# Pairing a Nanobody Loop with a Strand of a Vibrio CENP-V/GFA Protein

How does a binder grip an exposed protein strand? Backbone hydrogen bonds can align two chains, but water competes for those bonds, and the side chains must suit a surface that mixes greasy and charged groups. A nanobody faces that problem on our target, a CENP-V/GFA domain-containing protein from Vibrio.

Target sequence: MANTGKCLCGNVSLTVESVTGEVLACHCQSCRRWASGAFMPFNAGESIALDGVDSIKIHQSSDHGERAFCSNCGSSLYFFYKPDSTYMVSTGLFEDTSSFSLTKQIFTEEKPSFYELS

Starting nanobody: QVQLVESGGGSAQPGGSLRLSCAVSGSISGIEAMGWFRQAPGKQRELVARIDTGDGSTNYADSVKGRFTISRDNGWNTVYLQSNSLKPEDSAVYYCNVEYKLESRKLTLFYWGQGTQVTVSS

Predicted starting complex, target first:
């Protein structure tokens, strides 16, 4: 389904209510340590559904954010921003990326010089 | 955490009946729906029956309507599938399923049992 993504090993499926096409790139160091590059999610809103619960781990990476990943293959699933109760869902989970467009970059002052996004 | 254990599977003659049970343990207050899915060899897992814990509404696959009935006990600790007028096409592994809402995160989690085999002889 276009609104369901899967991790690399297939153990975890993540479903959103709608896939917004606006993709953000975050260049902060936490995101780069996690993703080995910019973390590029879309805003999935306040609710998601998860299948494969036994393969999901959640790391509280700060007072305001939680990072979920597959415990079997390491795929990033989402960053949950507690103040807004917002799921920022990894675009890499989705096979169909035709609606995605990179529209915003944040923490660009932390972006290393070895790469550029247009 | 929620744990699910199915029972009641086995062999039946065409036209016969089986009653599947699923014992649900752990933190049950977040359960929003319970259901049964099945998977035959070489086929995808399909919904058989689902019951909403809020309003009690049910949903059935077209292939089982009128023959199968989903029900539950008063405490939502057990969900049942009464499977009547069984056909060879009903042969499959039947899985209990729970949809759990973690309210603090508005997160829906799907829990599955290990499955119980139903075999209807031809």
């Amino acid at each position: 389904m276009a609104n369901t993504g899967k991790c690399l090993c297939g153990n975890v499926s993540l479903t959103v209510e709608s896939v917004t096409g606006e993709v953000l790139a975050c260049h902060c160091q936490s995101c780069r340590r996690w993703a080995s590059g910019a973390f590029m999610p879309f805003n999935a809103g306040e609710s998601i559904a998860l299948d494969g619960v036994d393969s999901i781990k959640i790391h509280q990476s700060s007072d305001h954010g939680e990072r979920a990943f597959c415990s079997n293959c390491g795929s990033s699933l989402y960053f949950f921003y507690k103040p807004d109760s917002t799921y920022m869902v990894s675009t890499g989970l989705f096979e169909d990326t035709s609606s995605f467009s990179l529209t915003k970059q944040i923490f660009t002052e932390e972006k290393p010089s070895f790469y550029e996004l247009s | 955490q929620v744990q699910l254990v199915e029972s009641g599977g086995g062999s039946a003659q065409p036209g016969g009946s089986l009653r599947l049970s699923c014992a649900v343990s752990g933190s049950i207050s977040g359960i929003e729906a319970m259901g049964w899915f099945r998977q035959a060899p070489g086929k995808q897992r399909e919904l058989v029956a689902r019951i909403d814990t809020g309003d009690g509404s049910t949903n059935y696959a077209d292939s089982v309507k009128g023959r199968f009935t989903i029900s539950r006990d008063n405490g939502w600790n057990t969900v049942y599938l009464q499977s009547n007028s069984l056909k060879p096409e009903d042969s499959a592994v039947y899985y209990c399923n729970v949809e759990y809402k973690l309210e603090s995160r508005k997160l829906t989690l799907f829990y599955w049992g290990q499955g119980t085999q139903v075999t209807v002889s031809s």

All structures and outcomes here are computed predictions, and none comes from an assay. Numbering runs sequentially along each chain rather than by an antibody scheme.

The nanobody starts with its third binding loop, CDR3, alongside a target strand. The backbone of binder T108 hydrogen-bonds with target I48 and L50, and that of binder F110 with target L50. Binder L107, L109 and Y111 cover a hydrophobic patch formed by target I48, L50 and V53. Binder R105 and K106 form salt bridges with target E66 and E46, respectively.

Each variant makes substitutions in the binder, building on the best design so far, and is compared with that design.

## 1. Polar side chains in the loop

What happens when R105S, L107E and T108N arrive together?

Result: The variant ranks worse than the starting design. No reliable pose emerges, so we must reason from the earlier contacts. Serine cannot reproduce the salt bridge to target E66, and glutamate would bring a charge against hydrophobic target I48 and L50.

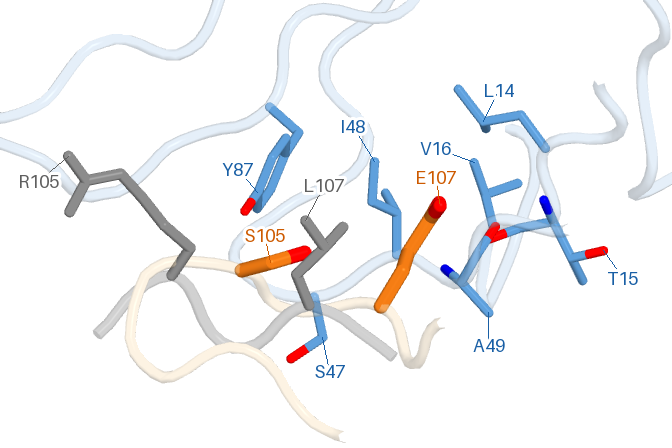
R105S and L107E are laid onto the earlier pose near target I48, A49 and Y87, with old side chains gray, new ones orange and target residues blue. The close-ups each come from a single predicted structure, whose polar contacts are dashed; a bond that most other predictions lack is treated as absent in the text.

## 2. Moving an aromatic ring

Suppose R105A accompanies L109F and F110L, which exchange neighboring side chains. How does the design fare?

Result: It is a far poorer predicted binder, with no dependable placement. Alanine would give up the arginine's pairing with target E66 and its packing against target F80. That loss could mask whatever the exchange does along the strand.

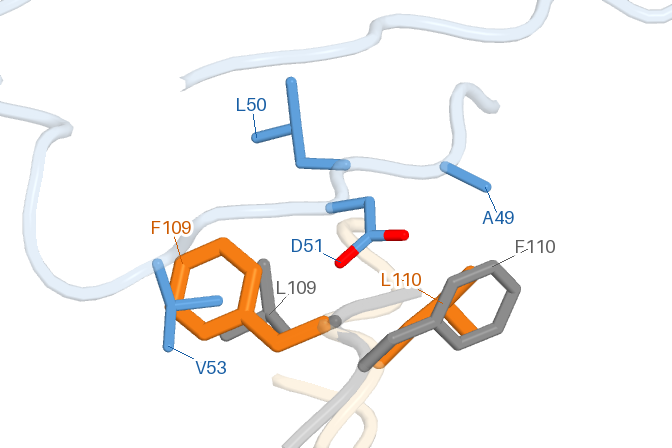
F110L and L109F appear beside target A49, L50, D51 and V53.

## 3. The middle of the paired segment

What do L107K, T108I and L109Y do to the complex?

Result: They are predicted to destabilize it greatly, and the pose becomes uncertain. The two binder leucines originally cover target I48, L50 and V53. Burying an amine and a hydroxyl there probably costs favorable interactions with water.

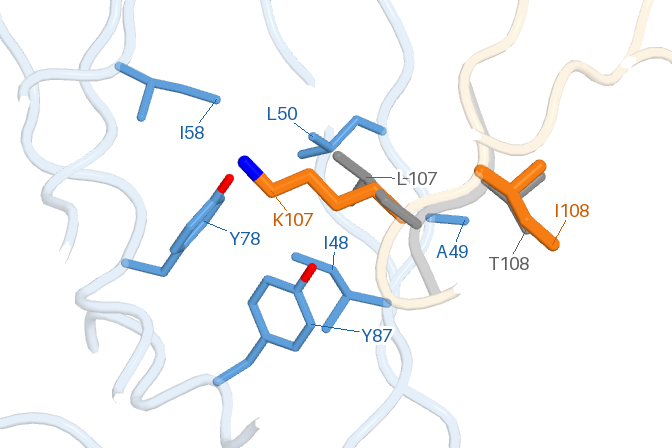
L107K and T108I are overlaid on the earlier pose near target I48, A49, L50 and Y87.

## 4. Methionine and larger rings

Does the site welcome R105M, L107F and Y111W?

Result: This combination ranks far worse and yields no trustworthy pose. Methionine keeps much of arginine's length but lacks the charge that complements target E66. The new rings may also crowd target I48, L50 and V53.

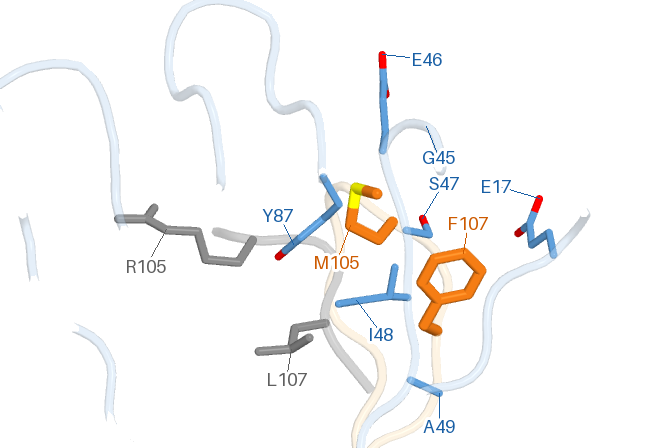
L107F and R105M are placed on the earlier pose beside target E46, I48 and Y87.

## 5. Two loops at once

What if S29L and M34L, both in CDR1, join F110L?

Result: The variant is a much poorer predicted binder, and its position on the target is unresolved. Binder S29 and M34 have no steady target contact to lose, while binder F110 originally rests against target D51. The contacts do not reveal which substitution is responsible.

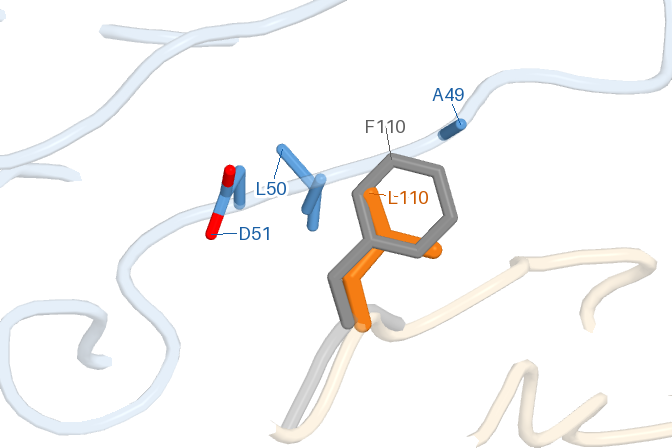
F110L is shown with target A49, L50 and D51.

## 6. Redistributing bulk

T108Y adds a ring, while F110N and Y111L each remove one. Which way does the ranking move?

Result: The design ranks worse, with no clear binding arrangement. Binder T108 and F110 supply the backbone pairing in the starting design. Any of these side chains permits such bonds, but asparagine favors strands less and may loosen the pairing with target L50.

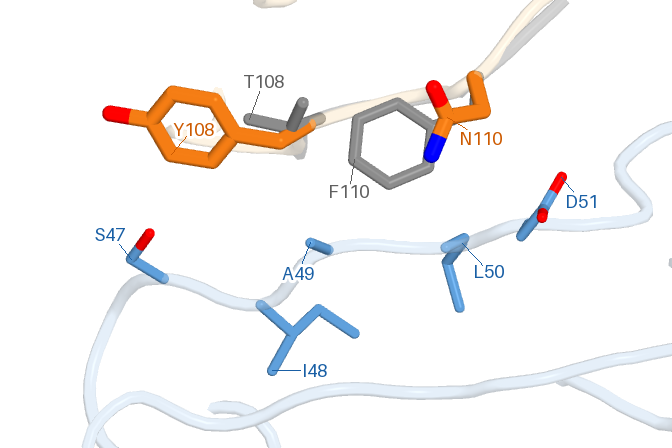
T108Y and F110N appear along target S47 through D51.

## 7. Keeping each chemical class

K106R keeps a positive charge, and L107I and L109F stay hydrophobic. Does shape make a difference?

Result: The variant ranks better and becomes the best design so far, carrying all three substitutions forward. Binder R106 retains the salt bridge to target E46 and adds a backbone hydrogen bond with target I48. Binder I107 still touches target I48 and L50 and now reaches target Y87. Binder F109 covers target L50 and V53 as leucine does, and the unchanged binder F110 gains contact with target A49.

Isoleucine branches close to the backbone and favors extended chains, so the loop may lie more snugly along the strand. The credit, however, belongs to the group.

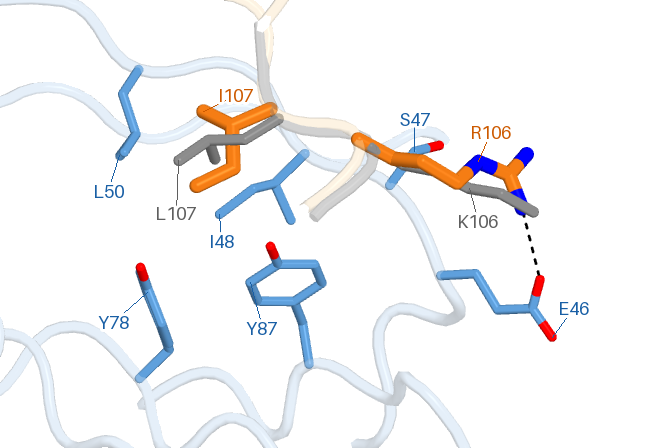
K106R and L107I are shown with target E46, I48, L50 and Y87.

## 8. Proline and smaller side chains

How does this updated loop respond to R106P, F109A and F110V?

Result: The substitutions are predicted to destabilize the complex severely, leaving no credible pose. Proline has neither a charge for target E46 nor a backbone NH to donate. Alanine would also leave target L50 and V53 largely uncovered.

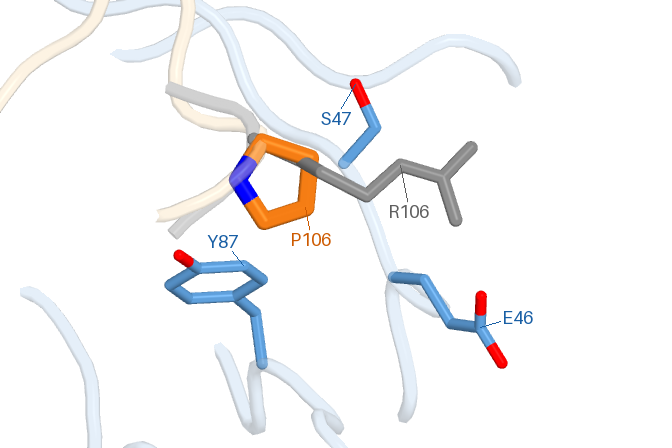
R106P appears near target E46, S47 and Y87.

## 9. An amide, a thioether and a hydroxyl

What should we expect from R106N, I107M and Y111S?

Result: The design ranks far worse and cannot be placed reliably. Neutral asparagine would forfeit the salt bridge to target E46, and serine offers little surface to target V53. Flexible methionine may also brace the segment less well than isoleucine.

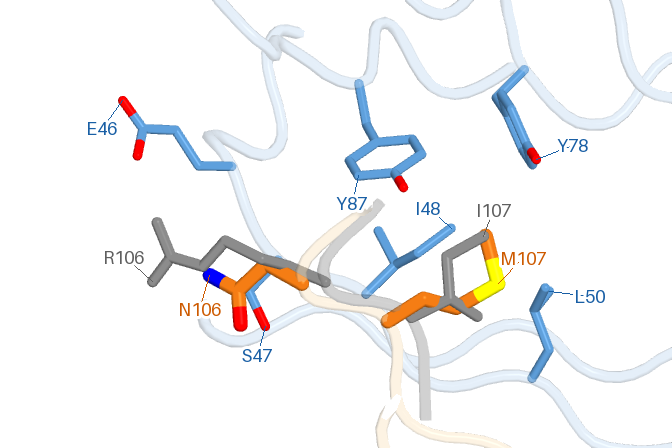
I107M and R106N are drawn with target E46, I48, L50 and Y87.

## 10. Side-chain size over the patch

I107V, F109L and Y111Q all reduce side chains facing the hydrophobic patch. What follows?

Result: Together they give a far poorer predicted binder, without a settled pose. Thinner coverage of target I48, L50 and V53 is a plausible cause. Leucine at binder position 109 supports a pose in the starting design, so it seems unlikely to explain everything.

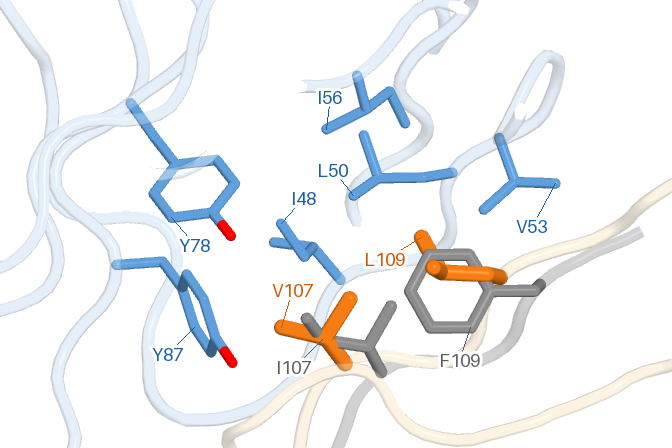
I107V and F109L appear with target I48, L50, V53 and Y87.

## 11. Histidine for arginine

Where does a variant with R105H, F109L and F110M land?

Result: It ranks far worse, and its binding geometry is uncertain. Histidine is shorter than arginine and mostly uncharged at neutral pH, so it probably cannot maintain the bridge to target E66. Removing both phenylalanines may further alter packing along the strand.

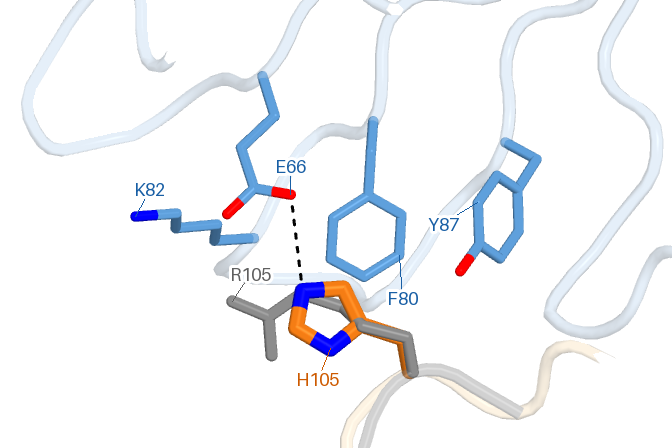
R105H is shown among target E66, F80, K82 and Y87.

## 12. Three nonpolar replacements

I107F, T108V and F109P are all nonpolar. Does that suit the strand?

Result: The set is predicted to destabilize the complex strongly, and no convincing pose remains. Proline would constrain the backbone between binder positions 108 and 110, which both hydrogen-bond with target L50. Nonpolar character probably cannot compensate for unsuitable geometry.

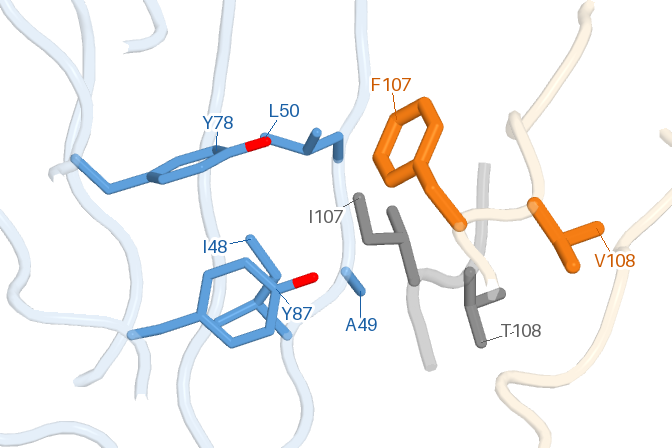
I107F and T108V are superimposed on the earlier pose near target I48, A49, L50 and Y87.

## 13. Leucine, valine and glycine

What comes of combining R105L, I107V and T108G?

Result: A much poorer predicted binder emerges, with no well-defined placement. Leucine cannot form a salt bridge with target E66, and valine may fall short of target Y87. Glycine removes the side chain beside target A49 and probably makes the segment costlier to order.

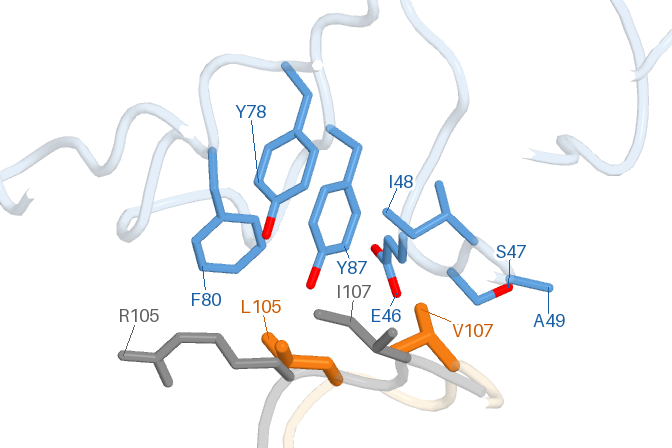
R105L and I107V are mapped onto the earlier pose near target I48, F80 and Y87.

## 14. Reversing a charge

How does the target receive R106E together with I107M and F110Y?

Result: The variant ranks far worse. Without a dependable pose we can only infer why, but glutamate would replace attraction to target E46 with repulsion. The effects of methionine and tyrosine cannot be separated from that reversal.

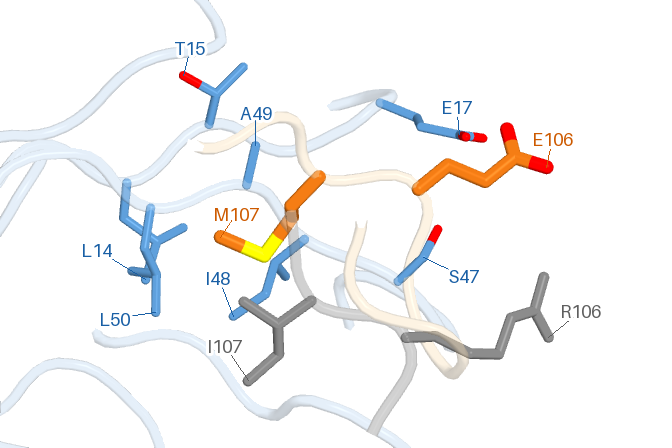
I107M and R106E are laid over the earlier pose near target S47, I48 and L50.

## 15. On and off the interface

What happens with D52E in CDR2, plus Y100W and F110L in CDR3?

Result: This is a better predicted binder, and all three substitutions enter the best design so far. Binder positions 52 and 100 make no steady target contact before or after. Binder L110 preserves the backbone bond with target L50 and the packing against target D51, but loses the contact with target A49.

The contacts do not explain the gain. F110L also occurs in variants 2 and 5, which rank far worse, so a losing combination need not condemn each of its members.

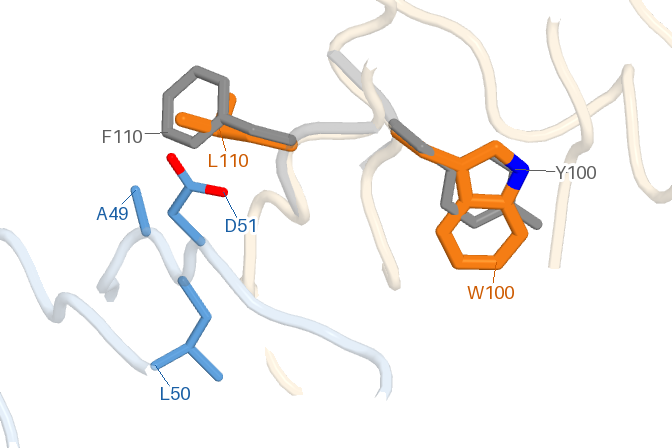
F110L and Y100W are shown in a view that includes target A49, L50 and D51.

## 16. Earlier residues in a new setting

R106K, I107L and F109L restore three starting residues. How do they fare in this background?

Result: The design ranks worse. Binder K106 still pairs with target E46 but loses the backbone bond to target I48, and binder L107 no longer reaches target Y87. Binder L109 keeps the same partners, and new packing of binder W112 against target D51 evidently does not compensate. This reversal of variant 7 supports the trio of binder R106, I107 and F109 in a second background.

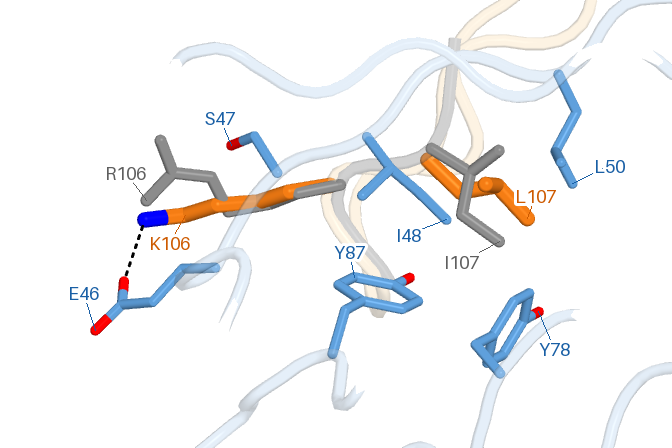
R106K and I107L appear beside target E46, I48, L50 and Y87.

## 17. Relocating tyrosine

What if R105Y and T108Y add tyrosines while Y111S removes one?

Result: They are predicted to destabilize the complex markedly, leaving the pose in doubt. Tyrosine might lie against target F80, but it offers target E66 no positive charge. Serine would probably surrender the packing against target V53 as well.

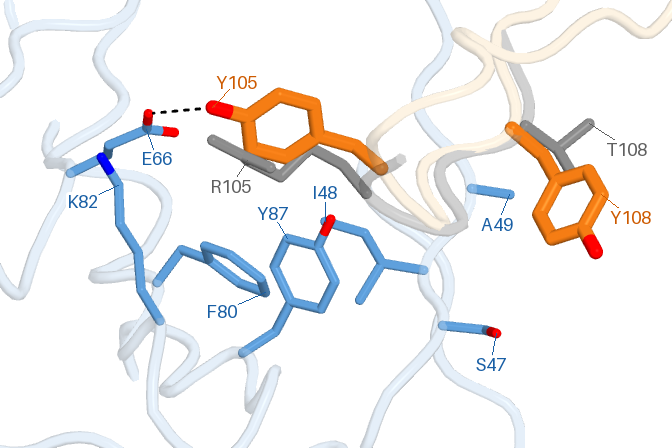
R105Y and T108Y are drawn with target A49, E66, F80 and Y87.

## 18. Rings at both ends

How does the loop perform with R105F, F109V and Y111W?

Result: It ranks far worse, with no secure placement. Phenylalanine would sit near aromatic target F80 and Y87, but at the price of the salt bridge. Valine may also cover target L50 and V53 less fully, while tryptophan's role is unclear.

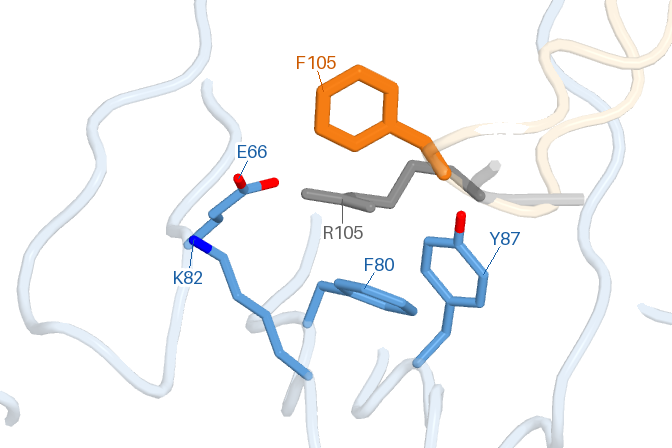
R105F appears among target E66, F80, K82 and Y87.

## 19. Outside the paired segment

Do I28L in CDR1 and K101L and E103K in CDR3 change anything?

Result: The variant ranks better, and its substitutions are kept. None of these positions touches the target steadily in either design, so direct contacts offer no explanation. The binder's net charge becomes more positive, which might suit a site containing target E46, D51 and E66, but that is conjecture.

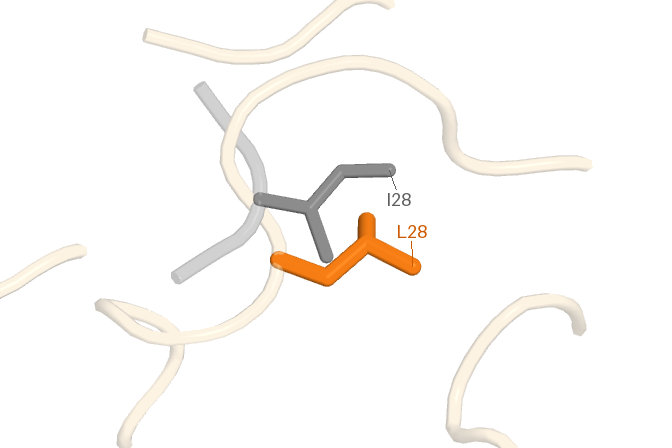
I28L is shown with no target residue near enough to be drawn.

## What this target wants

The best design overall is variant 19, which ranks far better than the start and has a moderately confident predicted interface. It carries I28L, D52E, Y100W, K101L, E103K, K106R, L107I, L109F and F110L.

Final nanobody: QVQLVESGGGSAQPGGSLRLSCAVSGSLSGIEAMGWFRQAPGKQRELVARIETGDGSTNYADSVKGRFTISRDNGWNTVYLQSNSLKPEDSAVYYCNVEWLLKSRRITFLYWGQGTQVTVSS

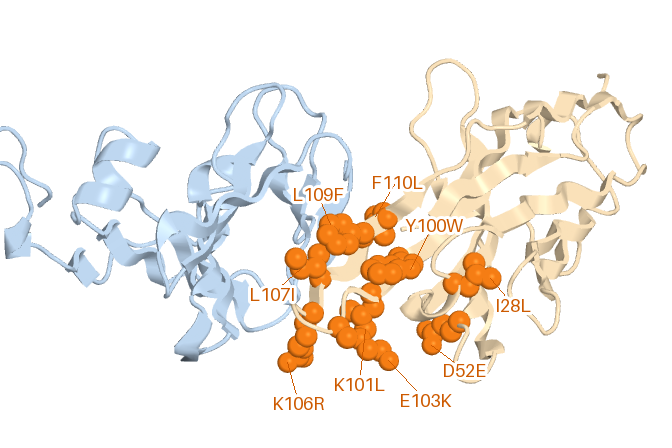
The whole final complex shows the target in pale blue and the binder in pale orange, with side chains that differ from the start as orange spheres.

The predictions favor an extended CDR3 whose backbone, at positions 106, 108 and 110, pairs with target I48 and L50. At one end, they favor long, positive side chains. Binder R105 bridges to target E66 and lies against target F80, despite the like charge of nearby target K82, while binder R106 pairs with target E46.

Along the strand, they favor hydrophobic side chains of suitable shape: binder I107 against target I48, L50 and Y87, binder F109 over target L50 and V53, and binder Y111 on target V53. Binder T108 stays beside target A49, and binder position 110 accepts phenylalanine or, in some combinations, leucine. Binder framework residue W112 completes the interface with a hydrogen bond to target D51.

Because substitutions always come in groups, no individual effect is isolated, and some gains involve positions away from the interface. Still, the predictions consistently disfavor binder combinations that remove the positive charge at 105 or 106, put a charge at 107, replace T108 or Y111, or bring proline or glycine into the paired segment.